Biochemist: A tyrosine on one of the target's loops sits cradled by nanobody side chains. What are the two partners?

Structural biologist: The target is a DUF1934 domain-containing protein from a Halanaerobiaceae bacterium, and the binder is a nanobody. All structures and binding outcomes here are computed, not measured.

Biochemist: The target sequence, possibly a single domain, is: MKRKIALSIRNEQDFGQDNTDLLEYKTVAFLYKKNEQYYILYPDENYNGARTYIKIQPEEESIIIYRYEPELQQSFRSGRTTTGRLETPYGIFNLEIDTRSLEIDLDKGELVLRYRLYLEGKYICLNYLKISWDIL

The starting nanobody is: QVQLQESGGGLVQPGGSLRLSCAASGSRVSNYWMGWYRQPPGKQREWVATILPFGIIYYADSVKGRFAISRDNAKNTVYLQMNDLKPEDTAVYYCNAQSLYGVSWGQGTQVTVSS

The predicted pose of the binder on its target:
Amino acid sequence: MKRKIALSIRNEQDFGQDNTDLLEYKTVAFLYKKNEQYYILYPDENYNGARTYIKIQPEEESIIIYRYEPELQQSFRSGRTTTGRLETPYGIFNLEIDTRSLEIDLDKGELVLRYRLYLEGKYICLNYLKISWDIL
Amino acid sequence: QVQLQESGGGLVQPGGSLRLSCAASGSRVSNYWMGWYRQPPGKQREWVATILPFGIIYYADSVKGRFAISRDNAKNTVYLQMNDLKPEDTAVYYCNAQSLYGVSWGQGTQVTVSS
């Protein structure tokens, strides 16, 4: 069953030494459940509306964020380091994602993640990502 | 959001040199994959060069050995030094700033290589 939602995304990035960025936007998205998993389909407004989905696996304490083009695959597992991939004109880059905390609250409509991001083995930043939604 | 402004384009003879600048505001260039792209007349935009946050640099094959990308973090500016210019380098040159989570483009600067 597919539900129309108002999706809010806020990502605070900390690069150290008072170097921070804030990326945030709101968009209309769709929430549905399939096989005990939850999916949010939305356009990534910070990437020209690129088609993106969030897969939420509450029992596994796991989230996947996937953007179709240019391809970005990020996996998050509470307390673990996972791998991802990024498509670029100069090749496929490997990501490592060290998930420091991951909170899933489906009743409230909220995901809160704190993670360290690595690109080709090099540390990039600490991310404070909040994803929230309201049923429309 | 980072905002980008290119400058330094112009008319130059074959074999000449130009330096393009991309001044950024609203964020630091060191947080992004800073890149140069170009759009030749009647063609699609193509990638030229990129400098990563840690200083790793990539070039398109067509410009290797002739172009050099660099970054000045204190001035929050990225440069493209273009040497040994050829007529096929004629294009509008665009600066961009990319991360996993966003992309921004400048308005472009015209480079014309002609006798």
């Amino acid at each position: 069953m597919k539900r129309k939602i108002a999706l809010s995304i806020r990502n605070e990035q900390d690069f150290g030494q008072d170097n921070t960025d804030l990326l945030e936007y709101k968009t209309v998205a769709f929430l549905y459940k399939k096989n005990e998993q939850y999916y949010i389909l939305y356009p990534d407004e910070n990437y020209n509306g690129a088609r993106t989905y969030i897969k939420i696996q509450p029992e596994e304490e796991s989230i996947i964020i996937y953007r179709y083009e240019p391809e970005l695959q990020q996996s998050f597992r509470s307390g673990r380091t996972t791998t991802g991939r990024l498509e670029t004109p100069y090749g496929i880059f490997n990501l490592e994602i060290d998930t420091r905390s991951l909170e899933i609250d489906l009743d409230k409509g909220e995901l809160v993640l704190r993670y360290r991001l690595y690109l080709e083995g090099k540390y990039i930043c600490l991310n404070y990502l909040k994803i929230s939604w309201d049923i429309l | 959001q980072v905002q980008l402004q290119e400058s330094g384009g112009g008319l130059v003879q074959p074999g000449g040199s130009l330096r393009l600048s991309c001044a950024a505001s609203g964020s630091r260039v060191s947080n992004y994959w800073m890149g140069w792209y170009r759009q030749p007349p009647g063609k699609q935009r193509e990638w030229v060069a990129t400098i990563l946050p840690f200083g790793i640099i990539y070039y398109a094959d067509s410009v290797k050995g002739r172009f050099a990308i660099s970054r000045d973090n204190a001035k929050n500016t990225v440069y493209l030094q273009m040497n040994d210019l050829k007529p096929e380098d004629t294009a509008v040159y665009y600066c961009n700033a990319q991360s996993l989570y966003g992309v921004s483009w400048g308005q472009g600067t015209q480079v014309t290589v002609s006798s």

Numbering runs sequentially along each chain, with no antibody scheme. Where does the nanobody sit?

Structural biologist: Its framework Trp47 and CDR2 residues Thr50 and Tyr58 surround that tyrosine, the target's Tyr90. CDR1 lies by target Phe15, Asn19 and Asp21, while CDR3 sets Leu100 among the target's leucines. We compare each mutant with the reference, the best design so far.

Biochemist: Is Q98E/Y101R, in CDR3, a gain or a loss for binding?

Structural biologist: A predicted gain, so it becomes the reference. Tyr101 hydrogen-bonds to target Gln74 and Tyr115; Arg101 keeps those bonds and also reaches target Asn11. Gln98 only grazes target Tyr47, whereas Glu98 hydrogen-bonds to it. Either edit could be responsible, though a long, flexible hydrogen-bond donor plausibly suits those polar strand residues.

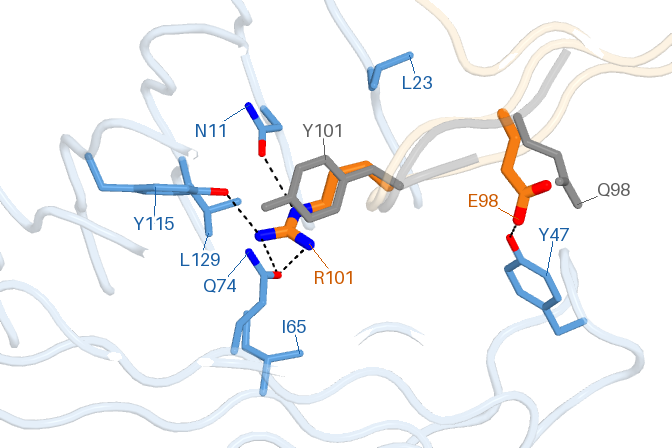
Q98E/Y101R near target Asn11, Tyr47, Gln74 and Tyr115, with old side chains gray, new ones orange and target residues blue. Here and below, any dashes link polar atoms that lie close in one sampled model; only those that persist from model to model count as bonds in the text.

Biochemist: How does F54D/G102Q stack up against that reference?

Structural biologist: Ahead in predicted binding, and both edits carry forward. In CDR2, Phe54 rests against target Leu119, Lys122 and Ile124; Asp54 trades the hydrophobic contacts for a salt bridge to the lysine. In CDR3, Gln102 reaches target Leu23, which glycine does not. Charge pairing and added packing may both help.

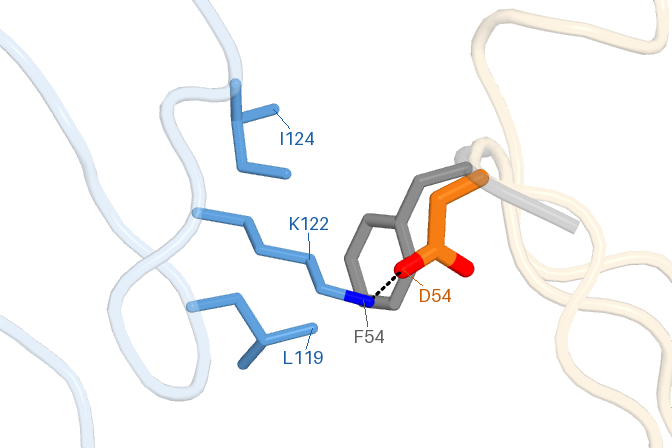
F54D beside target Leu119, Lys122 and Ile124.

Biochemist: True or false: N31L/Y58W boosts affinity.

Structural biologist: False; predicted affinity falls sharply, and the complex cannot be placed reliably. Leucine cannot make the hydrogen bonds from CDR1's Asn31 to target Asn19 and Asp21, and tryptophan may crowd target Tyr90 and Phe93. Without a trustworthy structure, both explanations are conjecture.

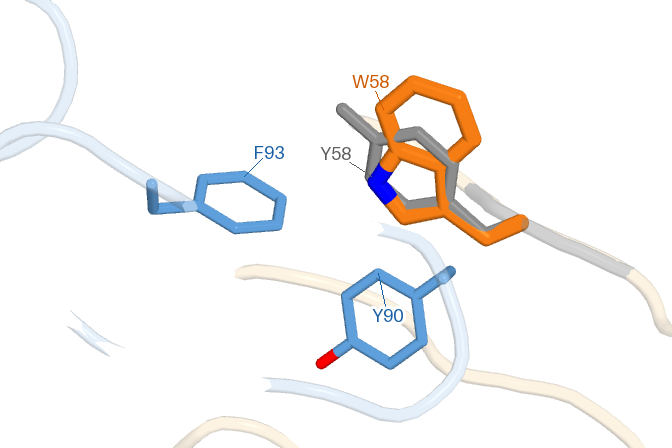
Y58W laid onto the reference pose, beside target Tyr90 and Phe93.

Biochemist: Is T50V/Y58F worth it?

Structural biologist: Probably not; a large drop in binding is predicted. Each edit removes a hydroxyl, yet both residues still touch target Tyr90, and Phe58 still meets target Phe93. Elsewhere, the binder's Trp33 loses target Thr88 and Arg101 loses target Leu72. These small shifts hardly explain the size of the drop.

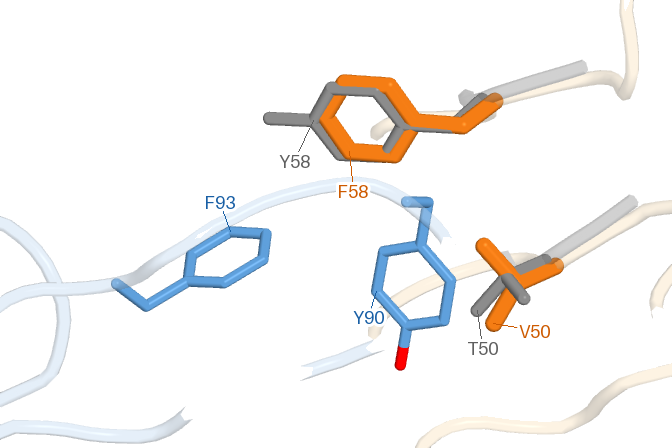
T50V/Y58F against target Tyr90 and Phe93.

Biochemist: Gain or loss for R28H/V103T?

Structural biologist: Neither; the prediction is a wash, so the reference stands. In CDR1, His28 leans on target Asn19 as arginine does. In CDR3, Thr103 retains valine's contact with target Tyr47 and its backbone bond to target Asn46. That fits threonine's similar shape, and a main-chain bond needs no particular side chain.

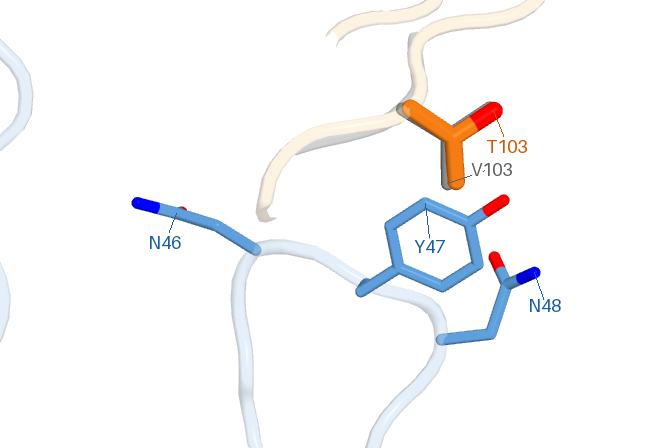
V103T beside target Asn46, Tyr47 and Asn48.

Biochemist: Where does S27V/R101G stand against the reference?

Structural biologist: Far behind in predicted binding. CDR1's Val27 touches target Asp21 but cannot hydrogen-bond to it as serine does. Gly101 forfeits arginine's bonds to target Asn11, Gln74 and Tyr115, along with its packing against target Ile65 and Leu72. Emptying that space is probably costly, although the edits are not separated.

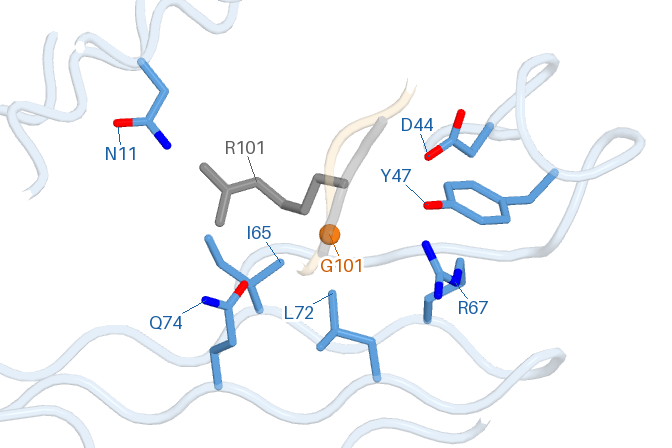
R101G near target Asn11, Ile65, Leu72 and Gln74.

Biochemist: True or false: Y58F/S99R raises affinity.

Structural biologist: False; computed affinity drops steeply. Phe58 keeps tyrosine's aromatic partners. CDR3's Ser99 only brushes target Tyr47, while Arg99 extends to target Phe15, and the hydrogen bonds from Asn31 to target Asp21 and Glu98 to target Tyr47 disappear. Arginine may displace its neighbours, but Y58F, now in a second poor mutant, is also suspect.

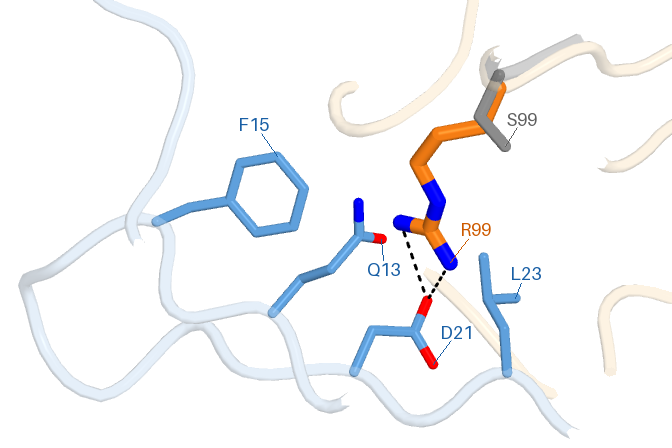
S99R near target Gln13, Phe15, Asp21 and Leu23.

Biochemist: Is T50L/Q102N worth making?

Structural biologist: Probably not; binding is predicted to fall a long way. Unlike threonine, Leu50 has no lasting contact with target Tyr90. Asn102 keeps glutamine's contact with target Leu23 and adds a backbone bond to target Tyr47, although Glu98 loses its bond there. Leucine may fit poorly beside Tyr90, but either edit could be to blame.

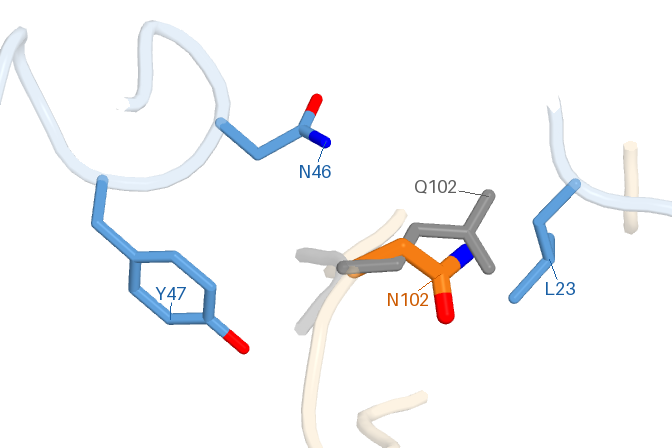
Q102N beside target Leu23, Asn46 and Tyr47.

Biochemist: Would you call T50W/Y58I a gain or a loss?

Structural biologist: A large predicted loss, with no dependable binding geometry. Thr50 and Tyr58 both meet target Tyr90 in the reference. Making the small one bulky and stripping the other's ring could spoil that fit, though there are no reliable new contacts to judge by.

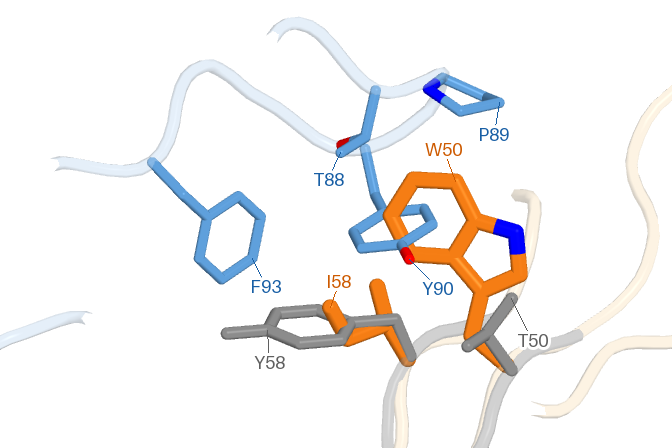
T50W/Y58I laid onto the reference pose, near target Thr88, Pro89, Tyr90 and Phe93.

Biochemist: How does R28N/S99D compare?

Structural biologist: It trails the reference in predicted binding. Asn28 hydrogen-bonds to target Asn19, which arginine simply lies against. Asp99, like serine, makes only glancing contact, and Arg101 slips away from target Ile65 and Leu72. An unpaired charge at 99 may outweigh the new bond.

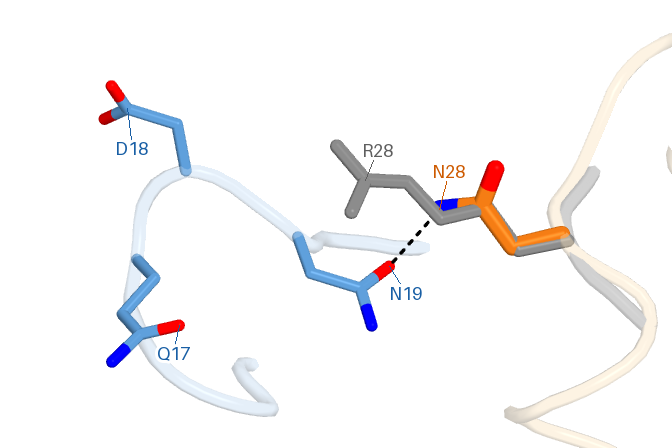
R28N beside target Gln17, Asp18 and Asn19.

Biochemist: True or false: Y58P/R101A improves affinity.

Structural biologist: False; modelled affinity is much lower. Pro58 touches target Tyr90 but loses target Phe93, and proline may strain the backbone. Ala101 is too short to reach arginine's hydrogen-bond partners. The binder's Leu52 picks up Phe93, apparently without making up the difference.

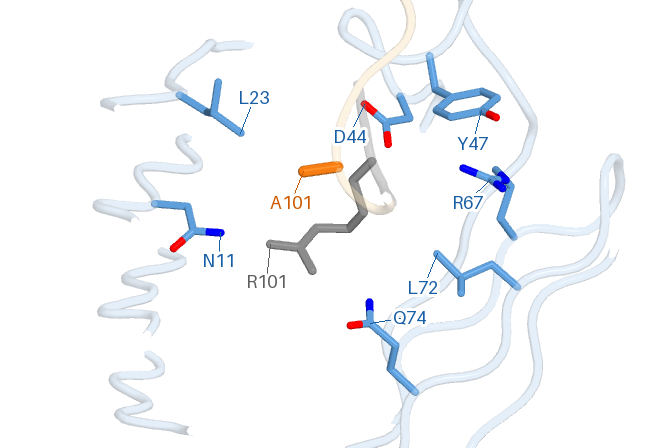
R101A near target Asn11, Leu72 and Gln74.

Biochemist: What about S27T/R101L: worth it?

Structural biologist: Probably not; weaker binding is expected. Thr27 preserves serine's hydrogen bond to target Asp21. Leu101 finds target Leu129 but cannot bond to target Asn11, Gln74 or Tyr115. That makes leucine the likelier cause, suggesting hydrophobic bulk is not enough here.

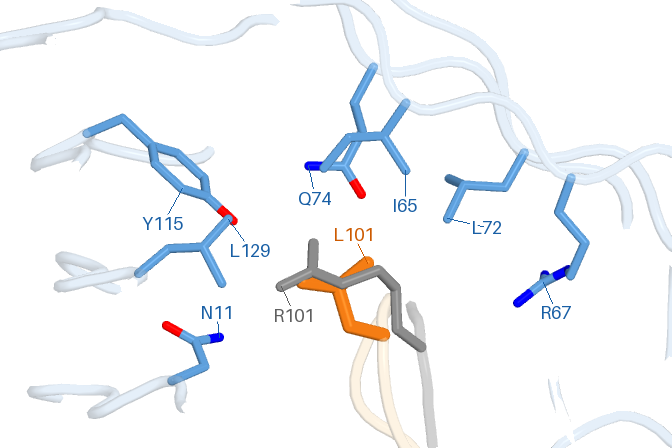
R101L near target Asn11, Gln74, Tyr115 and Leu129.

Biochemist: Is Y32V/Y58Q a gain or a loss?

Structural biologist: A loss, by the prediction. CDR1's Tyr32 only skims target Asp21, and Val32 has no consistent partner. Gln58 stays against target Tyr90 but gives up target Phe93, while Leu100 and Arg101 shed some packing. The missing ring at 58 may matter, though the Y58F mutants suggest a ring alone is no guarantee.

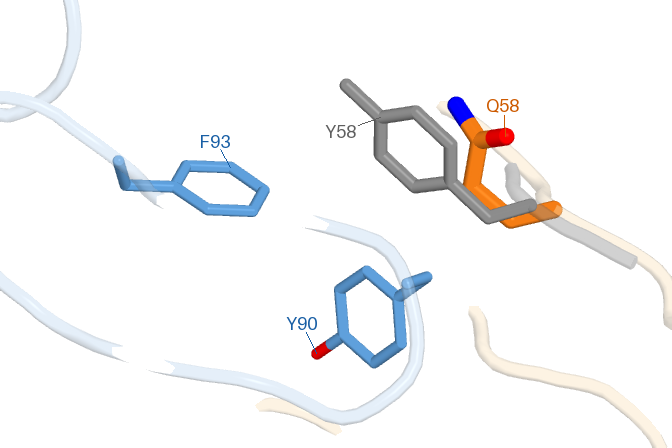
Y58Q beside target Tyr90 and Phe93.

Biochemist: How does Y32F/I56Q stack up?

Structural biologist: Roughly level in predicted binding, so the reference is unchanged. Phe32 is as marginal at target Asp21 as tyrosine, and neither isoleucine nor glutamine at CDR2 position 56 steadily engages the target. The edits seem to have little to disturb.

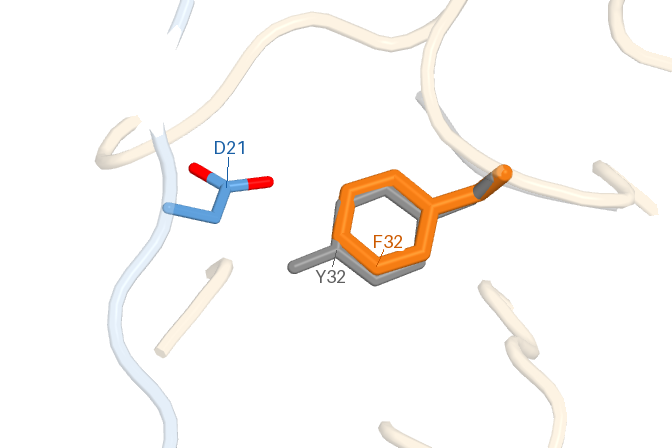
Y32F near target Asp21.

Biochemist: True or false: R101Y/V103T strengthens binding.

Structural biologist: False; predicted binding weakens. The restored Tyr101 bonds to target Gln74 and Tyr115 but misses target Asn11. Thr103 still touches target Tyr47 but loses the backbone bond to target Asn46. Since V103T appeared tolerated earlier, this points toward a preference for arginine at 101, without proving it.

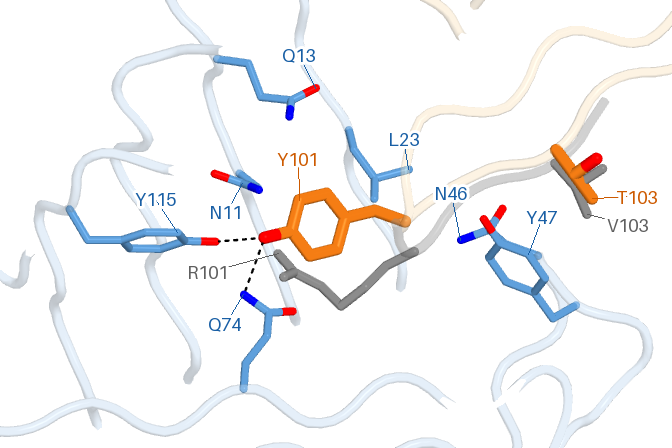
R101Y/V103T near target Asn11, Asn46, Tyr47, Gln74 and Tyr115.

Biochemist: Is D54E/R101L worth trying?

Structural biologist: Probably not; binding is predicted to decline. Glu54 still touches target Lys122 but loses aspartate's salt bridge, so the right charge alone seems insufficient. Leu101 again lacks arginine's hydrogen bonds, and this time makes only faint contacts. Both edits could contribute.

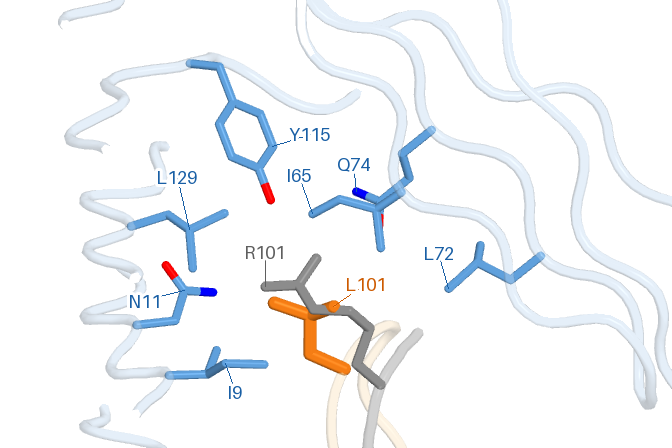
R101L near target Asn11, Leu72, Gln74, Tyr115 and Leu129.

Biochemist: Gain or loss for Y32R/W33Q, in CDR1?

Structural biologist: A predicted gain, and it becomes the reference. Where tyrosine hardly meets target Asp21, Arg32 forms a salt bridge with it and hydrogen-bonds to target Gln13. Gln33 exchanges tryptophan's broad packing, including target Leu86, Phe93 and Leu119, for a hydrogen bond to target Tyr90. Well-placed polar partners appear to compensate for the lost bulk, though neither edit is tested alone.

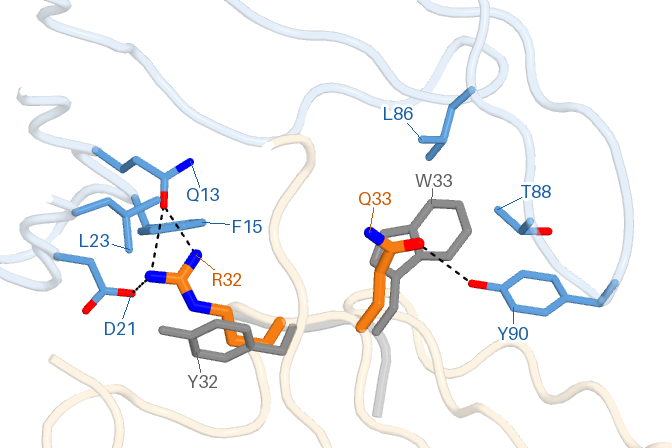
Y32R/W33Q near target Gln13, Asp21, Leu86 and Tyr90.

Biochemist: Which design is best overall?

Structural biologist: That one, carrying Y32R/W33Q/F54D/Q98E/Y101R/G102Q. Its predicted binding is far better than the starting nanobody's, and its interface is modelled with confidence.

Its sequence is: QVQLQESGGGLVQPGGSLRLSCAASGSRVSNRQMGWYRQPPGKQREWVATILPDGIIYYADSVKGRFAISRDNAKNTVYLQMNDLKPEDTAVYYCNAESLRQVSWGQGTQVTVSS

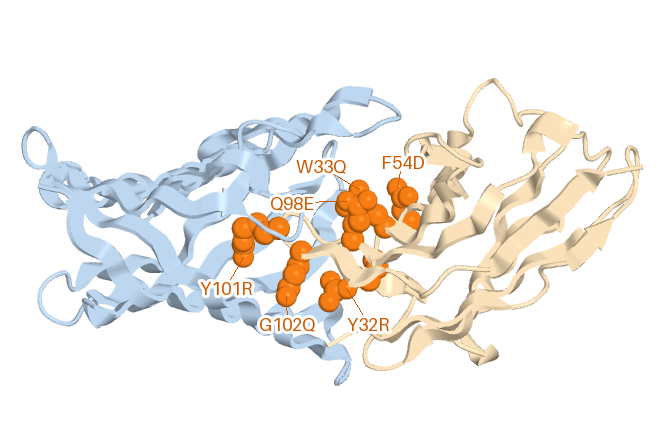
The final complex, with the target pale blue, the binder pale orange and side chains that differ from the start as orange spheres.

Biochemist: So what does this target want from a binder?

Structural biologist: The predictions favor polar partners around a hydrophobic anchor. In CDR3, Leu100 nestles among target Leu72, Leu86, Leu95 and Leu117, while Arg101 supplies a long donor for target Asn11, Gln74 and Tyr115. Nearby main chain bonds to target Asn46 and Tyr47.

In CDR1, they favor hydrogen-bonding Ser27 and Asn31 and a positive Arg32 around target Asp21. In CDR2, the short acid Asp54 pairs with target Lys122. Target Tyr90, the tyrosine we began with, is held by the binder's Trp47, small Thr50, Leu52 and aromatic Tyr58, with Gln33 as a polar partner.

Binder positions 28, 56 and 103 seem to allow some variation. Every edit comes paired, so single-position lessons remain inferences, but the predictions argue against replacing Arg101, putting a charge at 99, or altering Thr50 or Tyr58, even conservatively.